Q: The target is a cupin type-2 domain-containing protein from the Rhizobium/Agrobacterium group, and the binder is a 73-residue minibinder.

Target sequence: MMSNSFVKMHGGEEAKRFFVLGDRVERRLRISGTWLNIFDVTVPSGSRTPKHAHASPEVFRILEGSLTIWRLTDNGPEEIEASAGDIVTIPPFMVHGYANRGTSPAVFSAVVDLEMAEFIEAEGATEPPKTSPSTETIARMTAAANAYGITILAA

Starting binder: MALDFSDEEELRIAGKILEKASRMLKREGYNVSSKTLTDGLEKTGKPAKEITDEEIDELVEYVKKKIEEEEKR

Backbone model:
Amino acid sequence: MMSNSFVKMHGGEEAKRFFVLGDRVERRLRISGTWLNIFDVTVPSGSRTPKHAHASPEVFRILEGSLTIWRLTDNGPEEIEASAGDIVTIPPFMVHGYANRGTSPAVFSAVVDLEMAEFIEAEGATEPPKTSPSTETIARMTAAANAYGITILAA
Amino acid sequence: MALDFSDEEELRIAGKILEKASRMLKREGYNVSSKTLTDGLEKTGKPAKEITDEEIDELVEYVKKKIEEEEKR
């Protein structure tokens, strides 16, 4: 039922698929004349992002599974356990990251700005990785991300 | 010498500076690339916590000049 419960958005595009550090990222919508983009992100069990910050705000709507989202607020670090139905936001430049600590994939819908969308499309792989990212792969992604104003912290 | 972004708190404070500078630039009608903005902050060579309001104004002016130079190409 979850695979058939989507309400297609008017003006949506056919999905384009990328892989960013092992997460599957599918472009669902680009709203012409705006900076708004919608991607669906599938996070395999055990996958995590490094901590990072960027100008793009983010809105995550959890669709399936659960996701641990870490954010560095003015009042200190915060971990959010988000499950299907939950919405989590990342204000511009807030340091954050996420991890799937569960045993099944997590899926979320992400609303992001144009610069983030351009990064995903330029730097995302077209095929799924066979192994977890190496230290060298993370370093290259970090350098590539800097060209888009995305700062990635070392783990 | 680039800012050390391995420090979570350093990046948090830098982020507040960048967000403020971004707002100032947007209010003046500049279409700001995130790279130009972050490069400008890096050139100060200072820890983010030591950056003054006057230096944020200087960052904004630097970014304006870089945008204008890029548009001339």

Where does the binder sit?

A: It lies mostly against target loops, where hydrophobic residues such as F93, V95 and L153 are accompanied by charged K51 and D74. Target helices contribute E115 and A147. All the structures and binding changes here are computed, and none is confirmed by experiment.

Q: Each mutant is compared with the baseline, the best design so far. The first mutation is S33R, at a binder loop serine that only grazes the target's E115. What happens?

A: The mutant is predicted to bind better and becomes the baseline. R33 lies against E115 and forms salt bridges with the target's E115 and E118, so a long, positive side chain seems to suit this acidic patch. Elsewhere, binder T38 gains contact with target G149, while binder F5 leaves target T151.

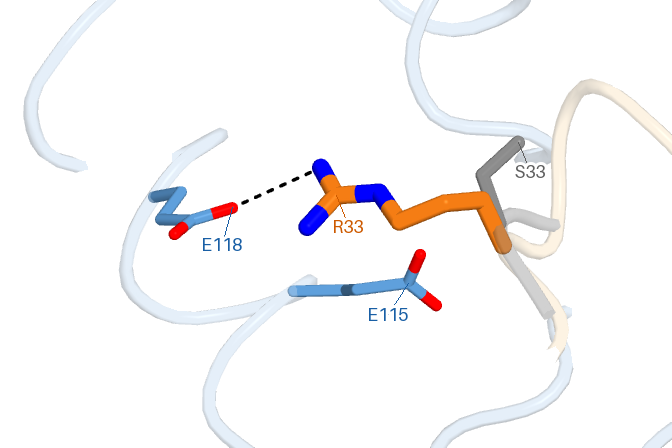
S33R beside target E115 and E118, with the old side chain gray, the new one orange and target residues blue. Throughout, dashed lines are the polar contacts of just the one model drawn; the text follows the consensus of the predictions, so the two can differ.

Q: What about R33N, which puts a neutral amide in place of that salt-bridging arginine?

A: It is predicted to bind worse, so R33 stays. N33 only brushes target E115, the salt bridges disappear, and binder T38 loses target G149. Asparagine is polar, but probably lacks the reach and charge that this patch rewards.

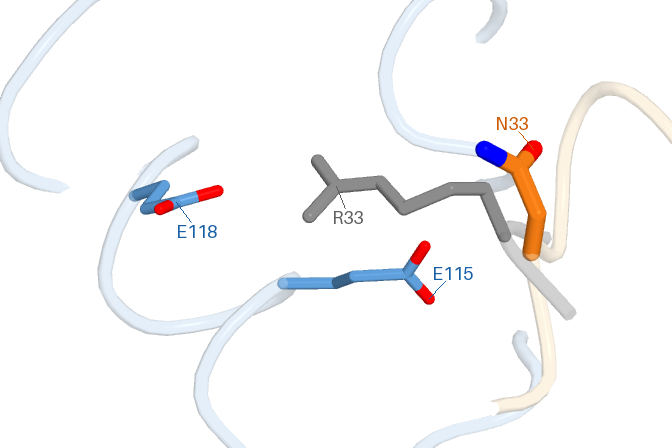
R33N beside target E115 and E118.

Q: In the binder's first helix, L18 rests against the target's F93. How does L18I fare?

A: This mutant is predicted to bind far worse. It cannot be placed reliably on the target, so its contacts are unknown. Isoleucine is as large as leucine but branches nearer the backbone, which may suit both the helix and the neighboring ring less well.

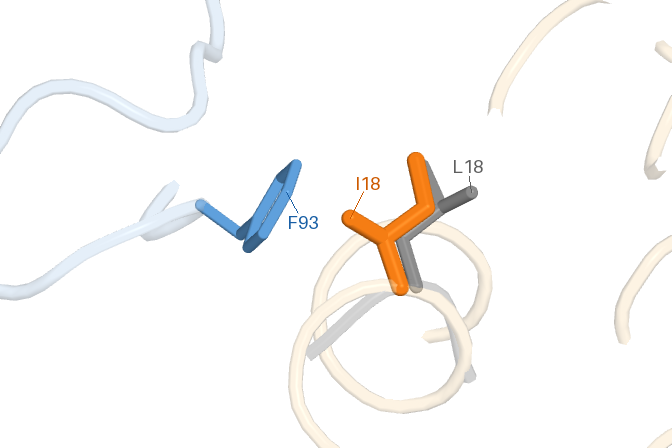
L18I laid onto the earlier design's pose, with target F93.

Q: L37, in the binder's second helix, touches the same F93 lightly. What does L37F do?

A: The design is predicted to bind much worse, with no dependable bound arrangement. Aromatic rings can stack favorably, but here the added bulk may disturb the interface or the binder's own packing.

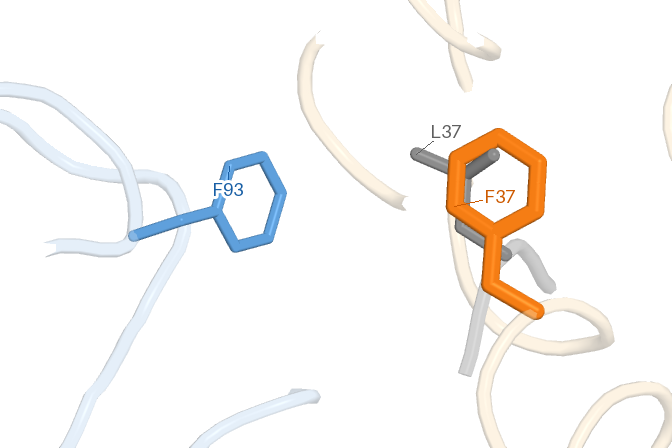
L37F laid onto the earlier design's pose, with target F93.

Q: G15 in the binder's first helix also just reaches target F93. What comes of G15A?

A: Though it adds only a methyl group, the mutant is predicted to bind far worse, and its position on the target is uncertain. Alanine normally favors a helix more than glycine does, so the likely problem is a lack of room.

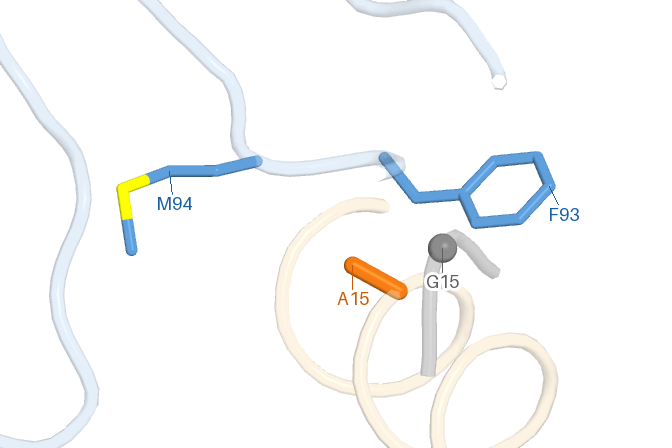
G15A with target F93 and M94.

Q: Binder loop residue D7 skims the target's L153. How about D7F?

A: D7F is predicted to bind much worse. The new ring does settle against L153, but binder E8 loses target W70, binder L11 loses target A53, and binder T38 loses target G149. The local gain may come at the cost of shifting the wider interface.

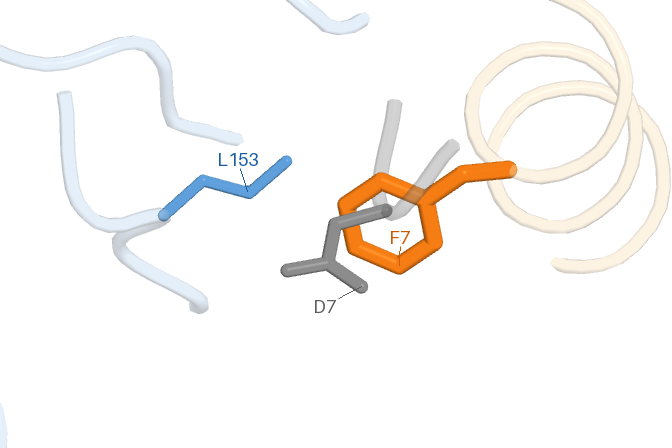
D7F with target L153.

Q: S34, in the binder's second helix, hydrogen bonds to target E115 through both its backbone and its side chain. What is the result of S34F?

A: The mutant is predicted to bind far worse, and no trustworthy placement emerges. Phenylalanine removes the hydroxyl and probably crowds a spot where the binder's backbone comes close to the target.

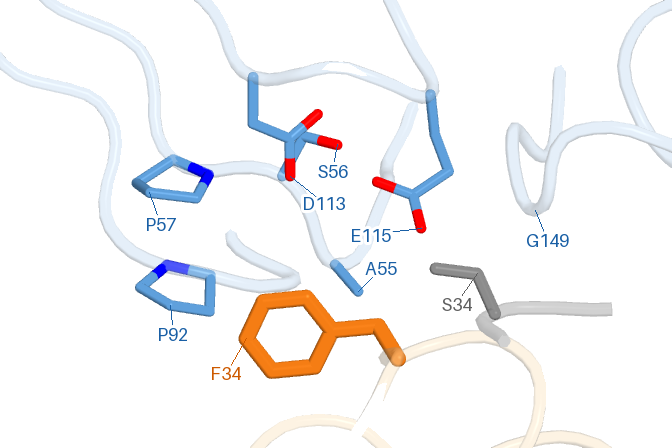
S34F with target residues including A55, P92, E115 and G149.

Q: And S34L, which replaces the same hydrogen-bonding serine with an aliphatic side chain?

A: It too is predicted to bind far worse, without a reliable pose to inspect. Leucine cannot offer target E115 a side-chain hydrogen bond, and it may also be too large.

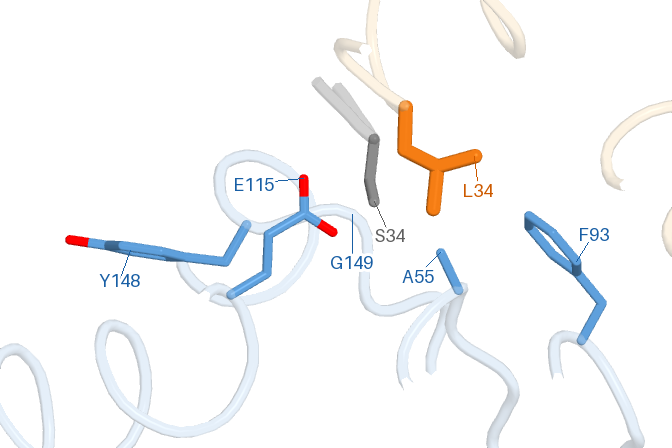
S34L with target A55, F93, E115, Y148 and G149.

Q: L11, in the binder's first helix, nestles among the target's A53, V95, T151 and L153. What does L11I change?

A: With isoleucine, the design is predicted to bind much worse. I11 keeps V95 and L153 but loses A53 and T151. Packing is also lost between binder E8 and target K51, and between binder T38 and target G149. Branching next to the backbone seems to leave this pocket less well filled.

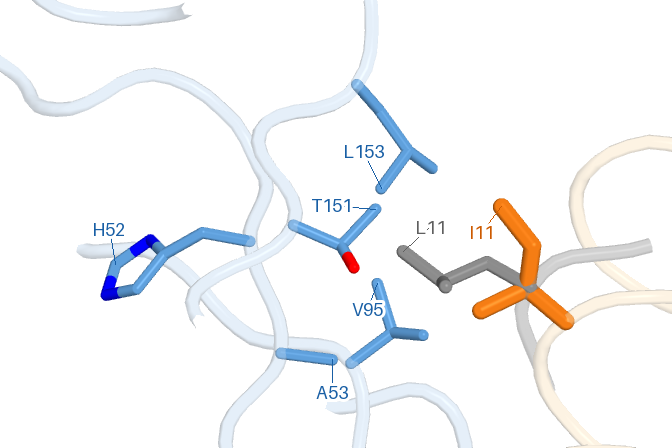
L11I with target H52, A53, V95, T151 and L153.

Q: Back at binder S34, with its hydrogen bonds to target E115, how does the polar mutation S34N do?

A: It is predicted to bind far worse. N34 touches the target's A55 and E115 and still hydrogen bonds to E115, but the backbone bond is gone. Together with the phenylalanine and leucine mutants, this suggests that serine's small size lets the backbone approach, and that polarity alone is not enough.

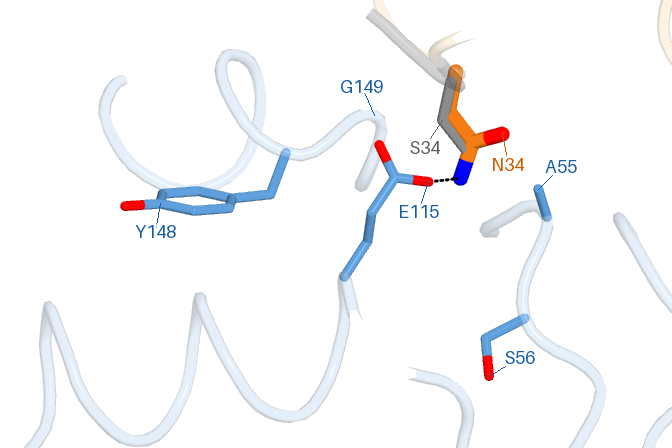
S34N with target A55, S56, E115, Y148 and G149.

Q: What if binder G15, lightly touching target F93, takes the mutation G15V?

A: That mutant is predicted to bind far worse, and how it would sit is unclear. As with alanine, a side chain here probably obstructs the helix's approach to the target loop carrying F93.

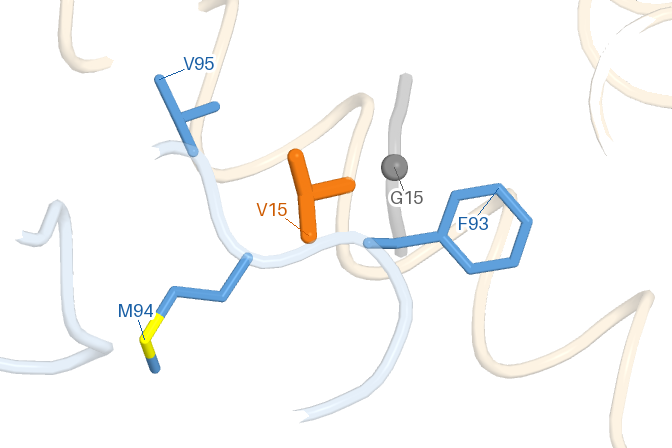
G15V with target F93, M94 and V95.

Q: E8 in the binder's first helix contacts the target's K51, W70 and L153, forming a salt bridge with K51. What follows from E8K?

A: The lysine mutant is predicted to bind much worse and has no well-defined position on the target. Reversing the charge presumably turns attraction to K51 into repulsion.

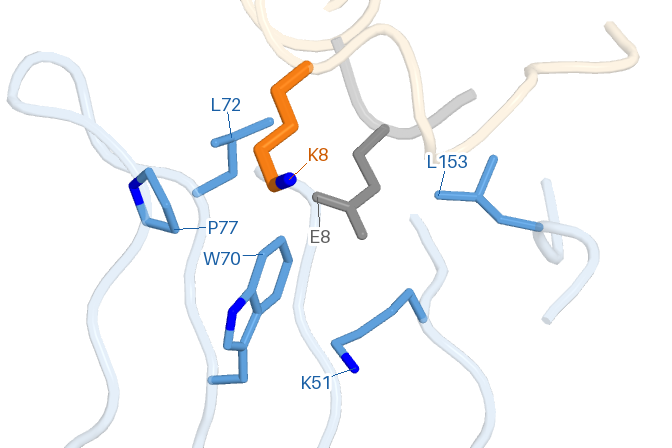
E8K with target K51, W70, L72, P77 and L153.

Q: L18Y puts an aromatic ring where the binder's leucine meets target F93. How does it compare?

A: It is predicted to bind far worse than the baseline, with contacts too uncertain to read. Since isoleucine also fares badly, this position seems to depend on leucine's particular shape.

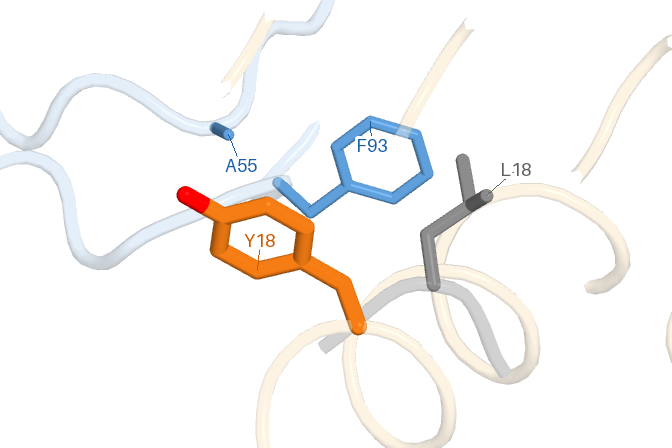
L18Y with target A55 and F93.

Q: What about L11M, at the binder leucine surrounded by target A53, V95, T151 and L153?

A: This one is predicted to bind better, and it joins S33R in the baseline. M11 keeps those neighbors and also reaches the target's H52 and I152. Binder L3 and F5 now lie against target T151, and F5 makes a backbone-to-backbone hydrogen bond with target A154. Methionine's flexible, unbranched chain probably follows the pocket more fully than leucine or isoleucine can.

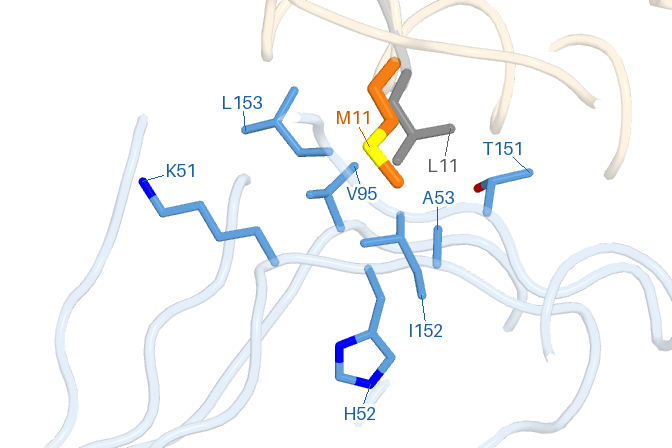
L11M with target K51, H52, A53, V95, T151, I152 and L153.

Q: On this new baseline, binder L18 still leans on target F93. What does L18I do here?

A: Again the mutant is predicted to bind far worse, and again it has no reliable placement. The added contacts around M11 apparently cannot make up for the altered shape at position 18.

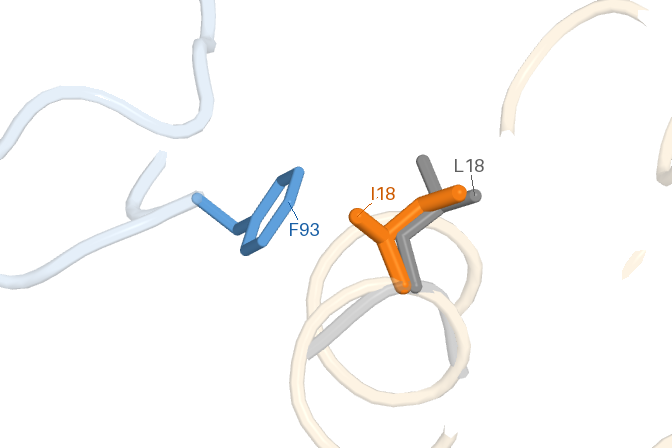
L18I in the M11 background, laid onto the earlier design's pose, with target F93.

Q: K35 in the binder's second helix lies against target A147. What is the effect of K35V?

A: It is predicted to bind about as well as the baseline, which keeps K35. Valine still touches A147, suggesting that this contact does not need lysine's charge. Binder E8 gains target L72 and binder S22 gains target F93, without a clear benefit.

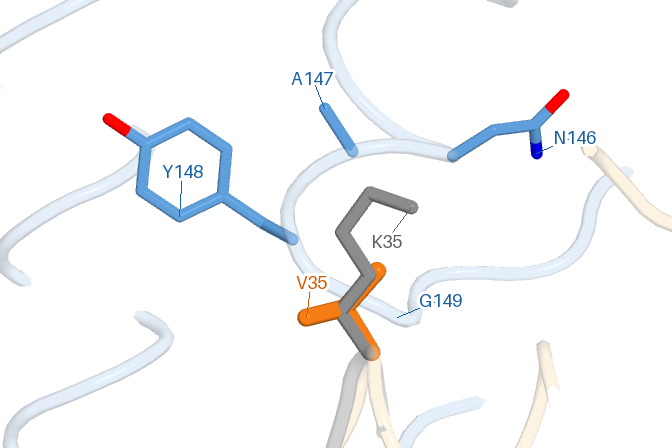
K35V with target N146, A147, Y148 and G149.

Q: Binder loop residue S6 makes glancing contact with target L153. How does S6V turn out?

A: The mutant is predicted to bind better, so the mutation is carried forward. V6 only brushes the target's L153 and A154, while binder S22 gains target F93 and binder M11 loses target A53. These small shifts do not clearly explain the improvement.

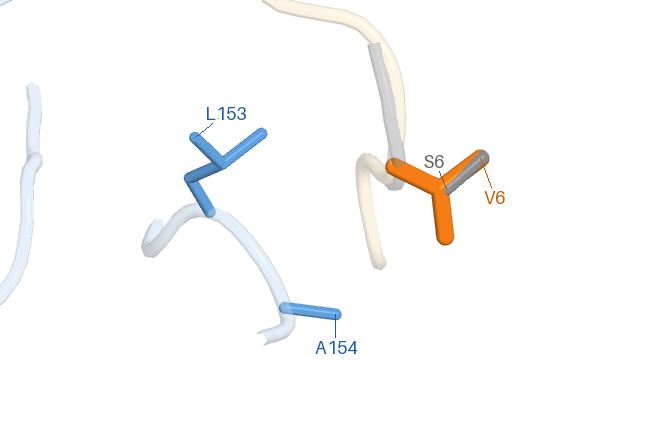
S6V with target L153 and A154.

Q: Which design comes out best overall?

A: The one carrying S6V, L11M and S33R. It is predicted to bind far better than the starting binder, and its interface is modelled with confidence.

Final binder: MALDFVDEEEMRIAGKILEKASRMLKREGYNVRSKTLTDGLEKTGKPAKEITDEEIDELVEYVKKKIEEEEKR

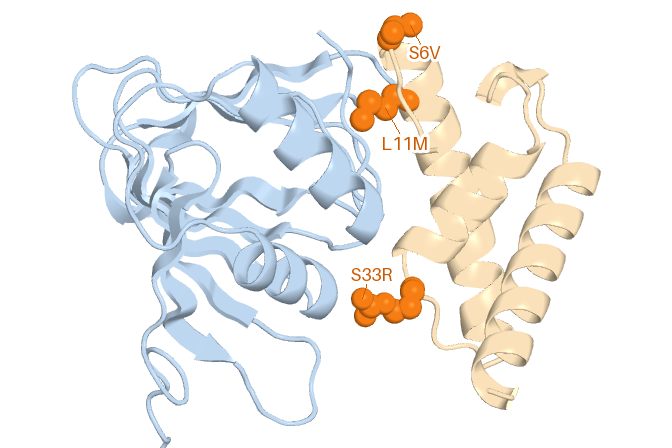
The whole final complex, with the target pale blue, the binder pale orange and the side chains that differ from the start as orange spheres.

Q: What does this target want from a binder?

A: The predictions favor a flexible hydrophobic side chain, methionine, at binder position 11, reaching among target H52, V95 and T151 to L153. They also favor complementary charges, with binder R33 facing target E115 and E118, and binder E8 facing target K51. Binder R12 and K16 form salt bridges with target D74, though no mutant tests them.

Close fit appears to matter as well. Around target F93, the predictions favor keeping the binder's G15, L18 and L37, and beside target E115 they favor the small, hydrogen-bonding S34. Valine is preferred to serine at binder position 6 for unclear reasons, while position 35 accepts lysine or valine.

The binder changes they disfavor are adding a side chain at 15, enlarging 34, reversing the charge at 8, using isoleucine at 11 or 18, and introducing aromatic rings at 7, 18 or 37.